Q: The target is large ribosomal subunit protein uL18c from Florideophyceae: MRNKIKGTSVRPRFYVFRSNKHIYAQIIDDTNNTVLTSSSSISQDIKINYKVKLYGNCKISKVIGCDIANKALKKGITQVVFDRGHKLYHGRIKALAEAAREQGIKF
The starting antibody Fv, with heavy (H:) and light (L:) chains each numbered sequentially, is: VH: EVQLVESGGGLVQPGGSLRLSCAASGFDLDDAYIHWVRQAPGKGLEWVARINLLIGATRYADSVKGRFTISADTSKNTAYLQMNSLRAEDTAVYYCAKSDLFSDYNVMDVWGQGTLVTVSS VL: DIQMTQSPSSLSASVGDRVTITCRASQDLYMFGTNKLAWYQQKPGKAPKLLIYWASNLQSGVPSRFSGSGSGTDFTLTISSLQPEDFATYYCQQYDYLPRTFGQGTKVEIK

Backbone model:
Amino acid sequence: MRNKIKGTSVRPRFYVFRSNKHIYAQIIDDTNNTVLTSSSSISQDIKINYKVKLYGNCKISKVIGCDIANKALKKGITQVVFDRGHKLYHGRIKALAEAAREQGIKF
Amino acid sequence: EVQLVESGGGLVQPGGSLRLSCAASGFDLDDAYIHWVRQAPGKGLEWVARINLLIGATRYADSVKGRFTISADTSKNTAYLQMNSLRAEDTAVYYCAKSDLFSDYNVMDVWGQGTLVTVSS
Amino acid sequence: DIQMTQSPSSLSASVGDRVTITCRASQDLYMFGTNKLAWYQQKPGKAPKLLIYWASNLQSGVPSRFSGSGSGTDFTLTISSLQPEDFATYYCQQYDYLPRTFGQGTKVEIK
Repeated sequence: MRNKIKGTSVRPRFYVFRSNKHIYAQIIDDTNNTVLTSSSSISQDIKINYKVKLYGNCKISKVIGCDIANKALKKGITQVVFDRGHKLYHGRIKALAEAAREQGIKF
Repeated sequence: EVQLVESGGGLVQPGGSLRLSCAASGFDLDDAYIHWVRQAPGKGLEWVARINLLIGATRYADSVKGRFTISADTSKNTAYLQMNSLRAEDTAVYYCAKSDLFSDYNVMDVWGQGTLVTVSS
Repeated sequence: DIQMTQSPSSLSASVGDRVTITCRASQDLYMFGTNKLAWYQQKPGKAPKLLIYWASNLQSGVPSRFSGSGSGTDFTLTISSLQPEDFATYYCQQYDYLPRTFGQGTKVEIK
């Protein structure tokens, strides 16, 4: 089993997971069992605001990375613990994570 | 041809203001990060600011935060750097540069030729 | 902020010499299989020009005499056979975190 990754209120968990067609990101405070913010490629706001239908899978992943990072930074969350879930690290997860770091999230 | 052209530099007194422009051609600003990087005479390079037009996010170096504002007008495909409360240490050549928002290598691969800002009494 | 330290600050070499410039980052730049380190060339009065990205990948249109190596915190730019047009200042740059930071530069003079 993979190591259990936990976040706190000060340094919450940045959880990323994907399905065949979609990618999801959450910022989680594990000490309070609270999702602090989230972003996904199935969200209506993402589809409208970022023209997601016109992008390939890695471009969508970068959009989600930018979006979750911007939301987190607006809430004062600057440092997180990255958690890619069970799946091995690959292109879509990498694209999302790198976009989030470029926005200014530290992990 | 991807191109960036800066303008708006000049001589300004301390405490004054200037607005720099970075006109882009050959790509849409929405597909890129636009950065401002400056270089004081005889010195190295210092990153100043970045705008991500896709999400409307801006970031600034601590040395300019609160004094400089990066913005863009997508109808003119042009980015701007509004510089207020200028100080002598802001004297530099100011470059705009682009990095790809959607590629795996997000380096600043296209640069303008720069515009000189001199802050002097 | 990630501090970038280059060595040497300047050097003189002859045409045909092998030139080596080093760059040290204050923290590890290796993330997700790549090092977030770039090298730029700047000639007097000109904008910087990208040479190397991901520490070792040559940008399109850059002569093959330029190469980059290293990983983590220690990186090297090598010019295998110095040419007269290589007179310039060279900068390493990290792009892992904001603010993006540059080394102080290495001025290469050709005798």

A: All structures and binding effects here are computed, not measured, and may be mistaken.

Q: For binding, is H:S103->Y an upgrade or a downgrade?

A: A large predicted downgrade. In CDR-H3, the backbone of H:S103 hydrogen-bonds to target K62. With tyrosine, no reliable pose emerges, perhaps because the ring is awkward to accommodate there.

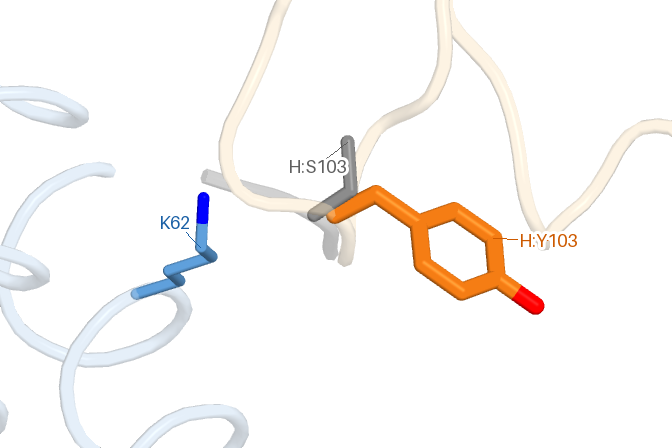
H:S103->Y beside target K62, with the old side chain gray, the new one orange and target residues blue. The close-ups each come from a single predicted structure, whose polar contacts are dashed; the text follows the consensus of the predictions, so the two can differ.

Q: Could L:F32->G give a tighter hold?

A: No, a much looser hold is predicted. This CDR-L1 phenylalanine lies against target F82, Y89, K94, A97, E98, R101 and F107. Glycine has no side chain to cover that partly aromatic patch, which probably explains why the complex becomes uncertain.

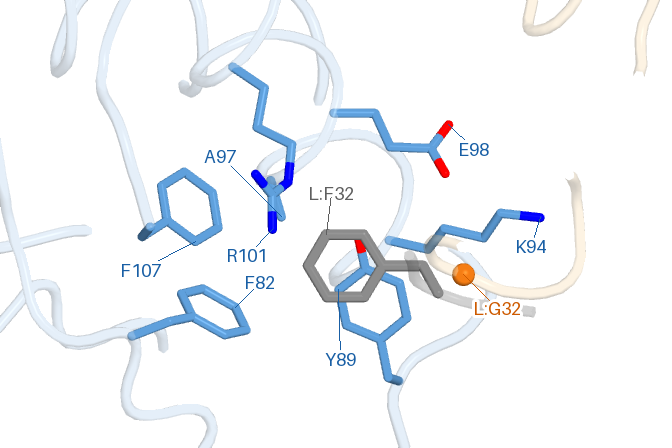
L:F32->G with target F82, Y89, R101, F107 and nearby residues.

Q: Is H:L101->I better, worse or the same?

A: Better, by prediction, and it becomes the working design. Either side chain only grazes target K62, and H:I55 loses its packing on target Q103, so the contacts don't explain the gain. Isoleucine's branching near the backbone might help shape CDR-H3.

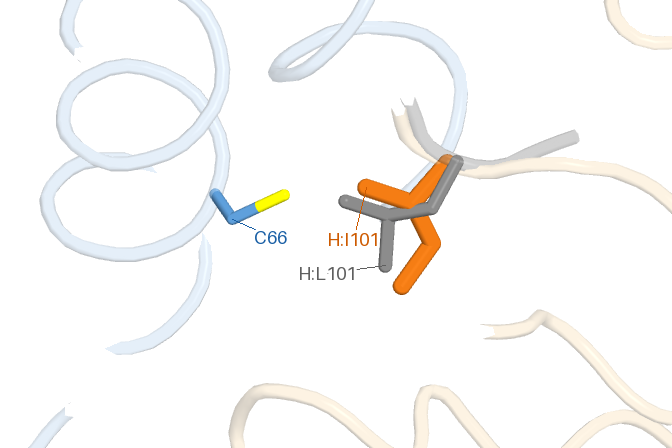
H:L101->I with target C66.

Q: Does H:R50->N/H:A57->N/H:F102->Y/H:S103->K bring stronger binding than the working design?

A: No, predicted binding weakens sharply, with no dependable pose. Beforehand, H:R50 hydrogen-bonds to the backbone of target E102, H:A57 brushes N70 and Q103, H:F102 rests on K59, K62 and V63, and H:S103 bonds to K62. Asparagine may lack arginine's reach, and lysine may be repelled by K62, but no mutation can be singled out.

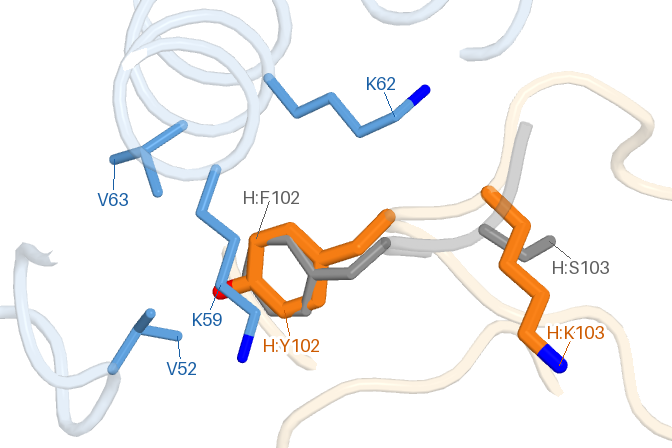
H:F102->Y and H:S103->K laid onto the earlier pose, with target V52, K59, K62 and V63.

Q: Statement: H:F102->Y/L:M31->Y/L:Y97->Q would impair recognition. True?

A: True, modelled recognition suffers badly, and the binder cannot be placed with confidence. H:F102 loses its purely nonpolar ring, and L:M31, which sits against target R101 and F107, grows bulkier. Glutamine also replaces a tyrosine that packs on target R101 and K106 and hydrogen-bonds to R101 and the F107 backbone. H:F102->Y appears in both this combination and the previous one, which makes it suspect without proving it harmful.

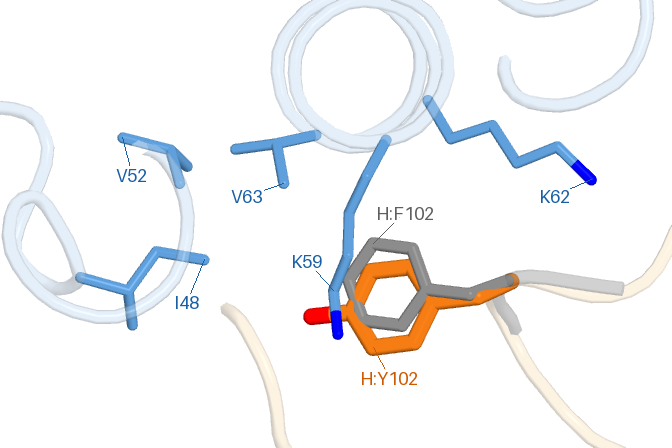
H:F102->Y with target I48, V52, K59, K62 and V63.

Q: True or false: L:N57->S would boost affinity.

A: False; computed affinity stays about level. Neither small polar residue makes a lasting target contact from this CDR-L2 position, and the working design stays as it is.

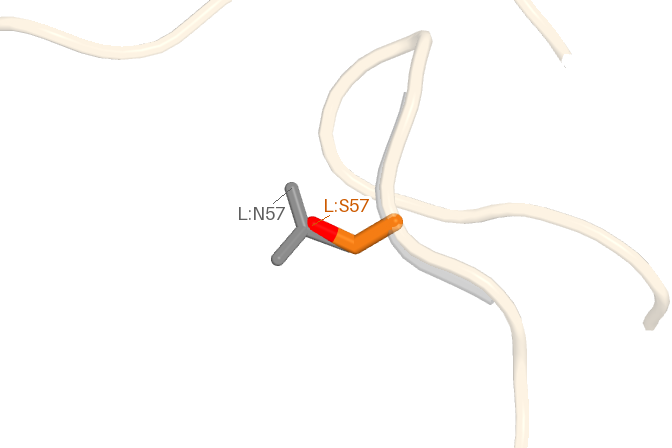
L:N57->S, with no target residue close enough to draw.

Q: With H:I101 now in place, is H:S103->Y an upgrade or a downgrade?

A: A predicted downgrade, though milder than before. A pose forms, but serine's backbone hydrogen bond to target K62 gives way to a glancing touch. The ring seems to disturb the loop while adding little packing.

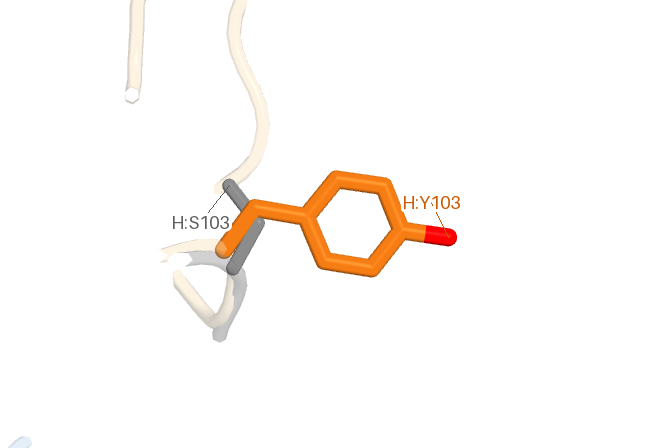
H:S103->Y, with no target residue near enough to show.

Q: Could H:Y33->R/H:I55->L/L:F32->I/L:Y97->F tighten the hold?

A: No, the modelled hold is far looser and the pose unresolved. H:Y33 had packed on target E102 and hydrogen-bonded to Q103, while H:I55 had met Y50, C66 and N70. The mutations also take L:F32's ring off the patch around target Y89 and strip the hydroxyl from L:Y97 beside R101. Any of these could contribute.

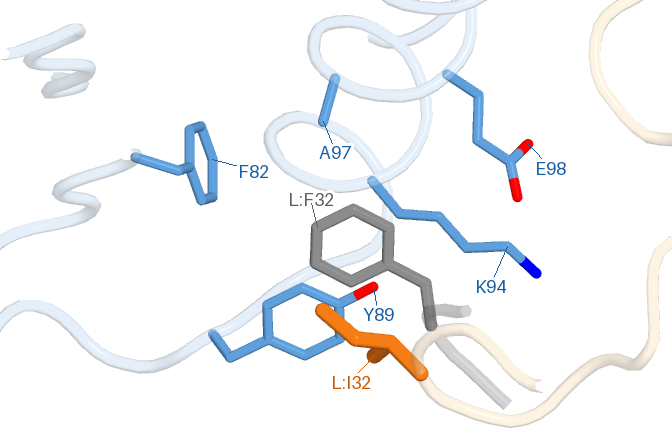
L:F32->I laid onto the earlier pose, with target F82, Y89, K94, A97 and E98.

Q: Is H:I55->L alone better, worse or the same?

A: Worse, in the prediction. Leucine in this CDR-H2 position reaches the same target residues, Y50, C66 and N70. The contacts give no explanation, though isoleucine's shape may fit this helical surface more closely.

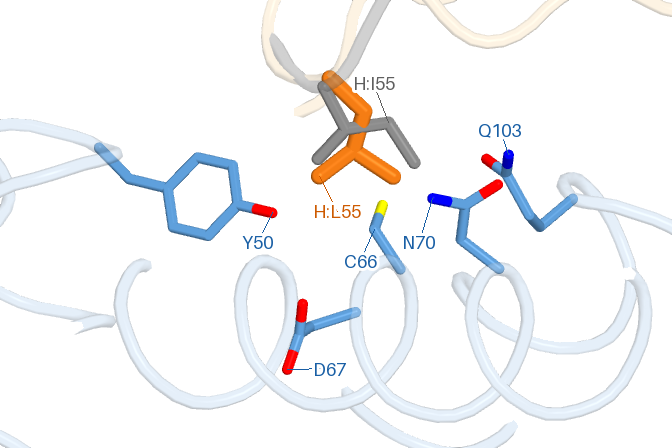
H:I55->L with target Y50, C66, D67, N70 and Q103.

Q: Does H:Y33->V/H:N52->G/H:I55->V/H:A57->G strengthen binding?

A: No, binding is expected to weaken greatly, and no convincing pose remains. Every mutation shrinks a side chain. Together they remove the groups on H:Y33 and H:N52 that hydrogen-bond to target Q103 and trim the packing near C66 and N70. The glycines may also loosen CDR-H2.

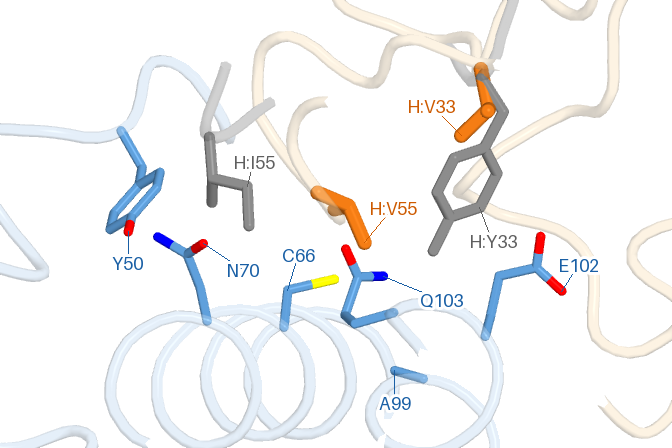
H:I55->V and H:Y33->V laid onto the earlier pose, with target Y50, C66, N70, A99, E102 and Q103.

Q: Statement: H:Y105->K/H:N106->Y/L:M31->F would impair recognition. True?

A: Not true; predicted recognition improves, and this becomes the working design. H:N106 had only skimmed target E102, whereas tyrosine packs on E98 and E102 and hydrogen-bonds to K62. L:F31 keeps methionine's contacts with target R101 and F107 and adds A97 and E98. Position H:105 has no stable contact either way.

Nearby, H:D104 gains a salt bridge to target K62 but also approaches the like-charged E98, and L:K36 stops packing on E98. The new rings plausibly cover the helix better, although the step cannot separate their contributions.

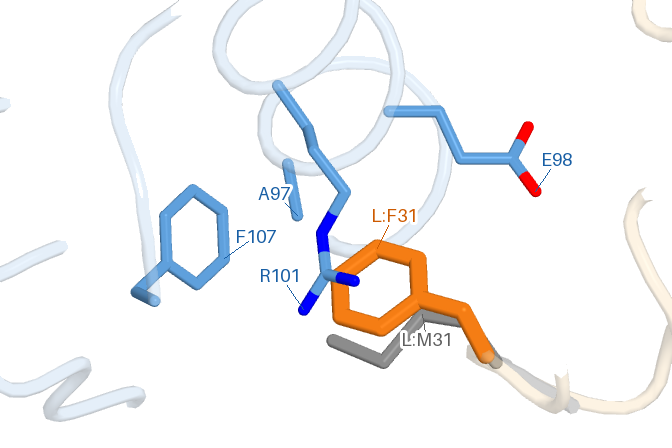
L:M31->F with target A97, E98, R101 and F107.

Q: True or false: H:A32->K/H:S99->E/L:F32->E/L:Q59->E would boost affinity.

A: False; predicted affinity falls steeply. L:E32 forms a salt bridge with target R84 and still touches Y89, but gives up the ring's packing on F82, K94 and A97. H:E99 brings a negative charge close to target E102, where serine had no steady contact. Positions H:32 and L:59 stay off the target. Lost packing and repulsion probably outweigh the new salt bridges, including one from H:R50 to E102.

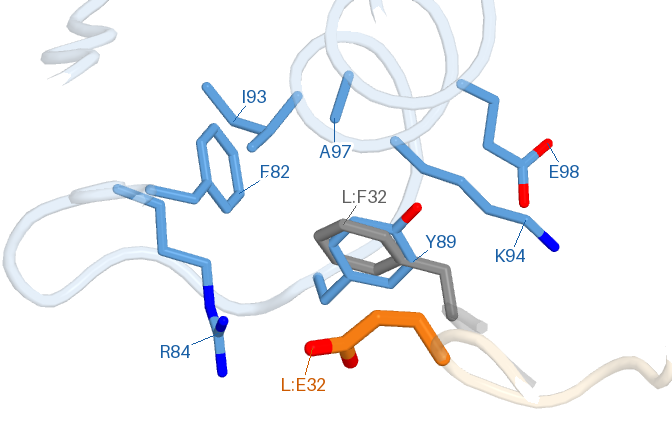
L:F32->E with target F82, R84, Y89, K94, A97 and nearby residues.

Q: Is L:Y30->N an upgrade or a downgrade?

A: A predicted upgrade, which is carried forward. Neither residue holds a contact with the target, so the effect is probably indirect, perhaps through the shape of CDR-L1. Neighboring L:F31 gains target Y89 and loses A97, while H:R50 packs on Q103 and hydrogen-bonds to its backbone. H:D104 no longer crowds target E98, though H:S103 loses its bond to K62.

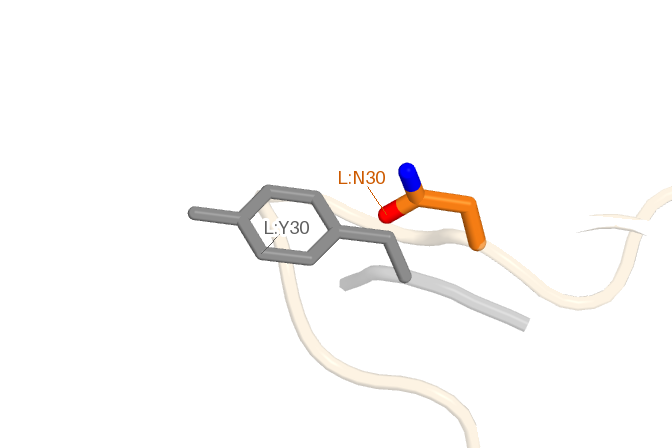
L:Y30->N, with no target residue within drawing range.

Q: Could H:S99->M give a tighter hold?

A: No, the computed hold stays similar, and the mutation is not kept at this step. Methionine just reaches target E102, which serine does not. H:D31 gains a salt bridge to target K59 and H:L54 packs on K62 and V63, but H:Y33 and H:R50 lose their hydrogen bonds to Q103. These shifts may cancel.

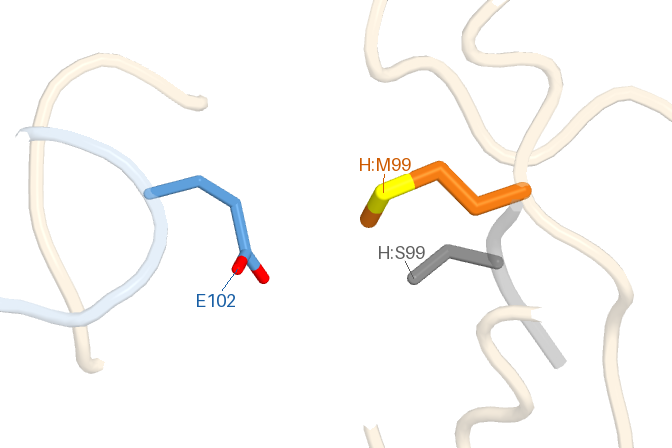
H:S99->M with target E102.

Q: Is H:R59->W better, worse or the same?

A: About the same in the model, so arginine stays. Tryptophan preserves the hydrogen bond to the backbone of target Q103 and adds packing there, while H:R50 loses its own packing on Q103. This position seems to accept a hydrogen-bond donor with or without a charge.

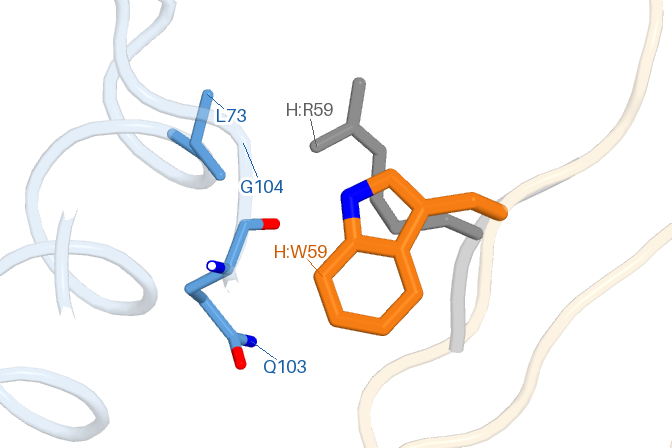
H:R59->W with target L73, Q103 and G104.

Q: Does H:A32->K/H:S99->M/L:N57->S/L:D96->Y bring stronger binding?

A: Yes, stronger binding is predicted, and the variant becomes the working design. In CDR-L3, L:D96 had a salt bridge to target R101; tyrosine instead packs on R101, with a backbone hydrogen bond. Aromatic rings often sit well against arginine. H:M99 now packs on target E102, while H:K32 and L:S57, like their predecessors, make no steady contact.

H:S99->M and L:N57->S each changed little alone. That makes L:Y96 a plausible contributor, but H:K32 or the combination could also be responsible.

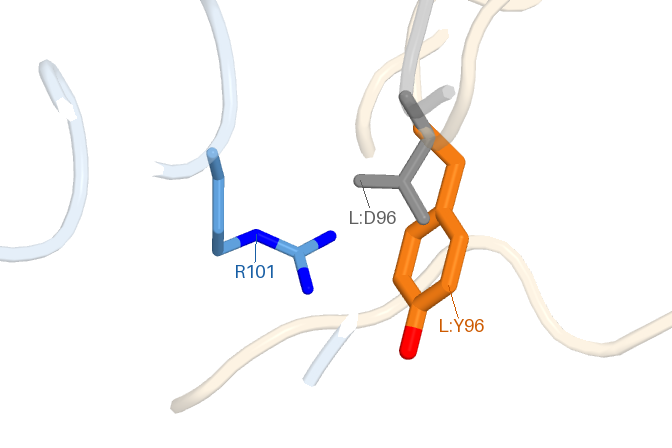
L:D96->Y with target R101.

Q: Which design comes out best overall?

A: That last one, with a confidently modelled interface and far better predicted binding than the start. It carries H:A32->K/H:S99->M/H:L101->I/H:Y105->K/H:N106->Y and L:Y30->N/L:M31->F/L:N57->S/L:D96->Y.

Its sequence is: VH: EVQLVESGGGLVQPGGSLRLSCAASGFDLDDKYIHWVRQAPGKGLEWVARINLLIGATRYADSVKGRFTISADTSKNTAYLQMNSLRAEDTAVYYCAKMDIFSDKYVMDVWGQGTLVTVSS VL: DIQMTQSPSSLSASVGDRVTITCRASQDLNFFGTNKLAWYQQKPGKAPKLLIYWASSLQSGVPSRFSGSGSGTDFTLTISSLQPEDFATYYCQQYYYLPRTFGQGTKVEIK

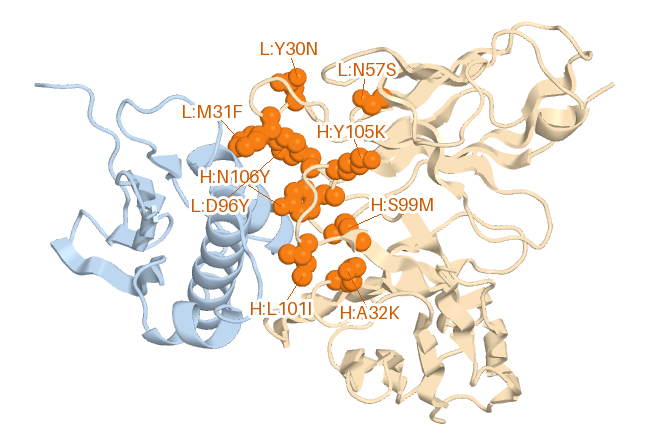
The final complex, with the target pale blue, the binder pale orange and side chains that differ from the start as orange spheres.

Q: What does this target want from a binder?

A: The predictions favor aromatic packing and hydrogen bonds around the target's helical E98, R101, E102 and Q103. The best design places H:Y33, H:M99 and H:Y106 against E102 and L:Y96 against R101. H:Y33, H:R50, H:N52 and H:R59 hydrogen-bond to Q103. Salt bridges join L:K36 to E98, L:R100 to E102 and H:D104 to K62, although these are not tested individually.

On one flank, the models favor phenylalanines at L:31 and L:32 over the loop patch around target Y89, with L:Y97 on K106. On the other, they favor isoleucine at H:55 against C66 and N70, and retain H:F102 against K59, K62 and V63. Positions with little contact can matter too, as H:I101 and L:N30 suggest.

The predictions argue against glycine at L:32, tyrosine at H:103 and leucine at H:55. With less certainty, since these come only in combinations, they also discourage trading L:F32's ring for a charge, placing an acid beside target E102, and removing the hydrogen-bond partners of target Q103.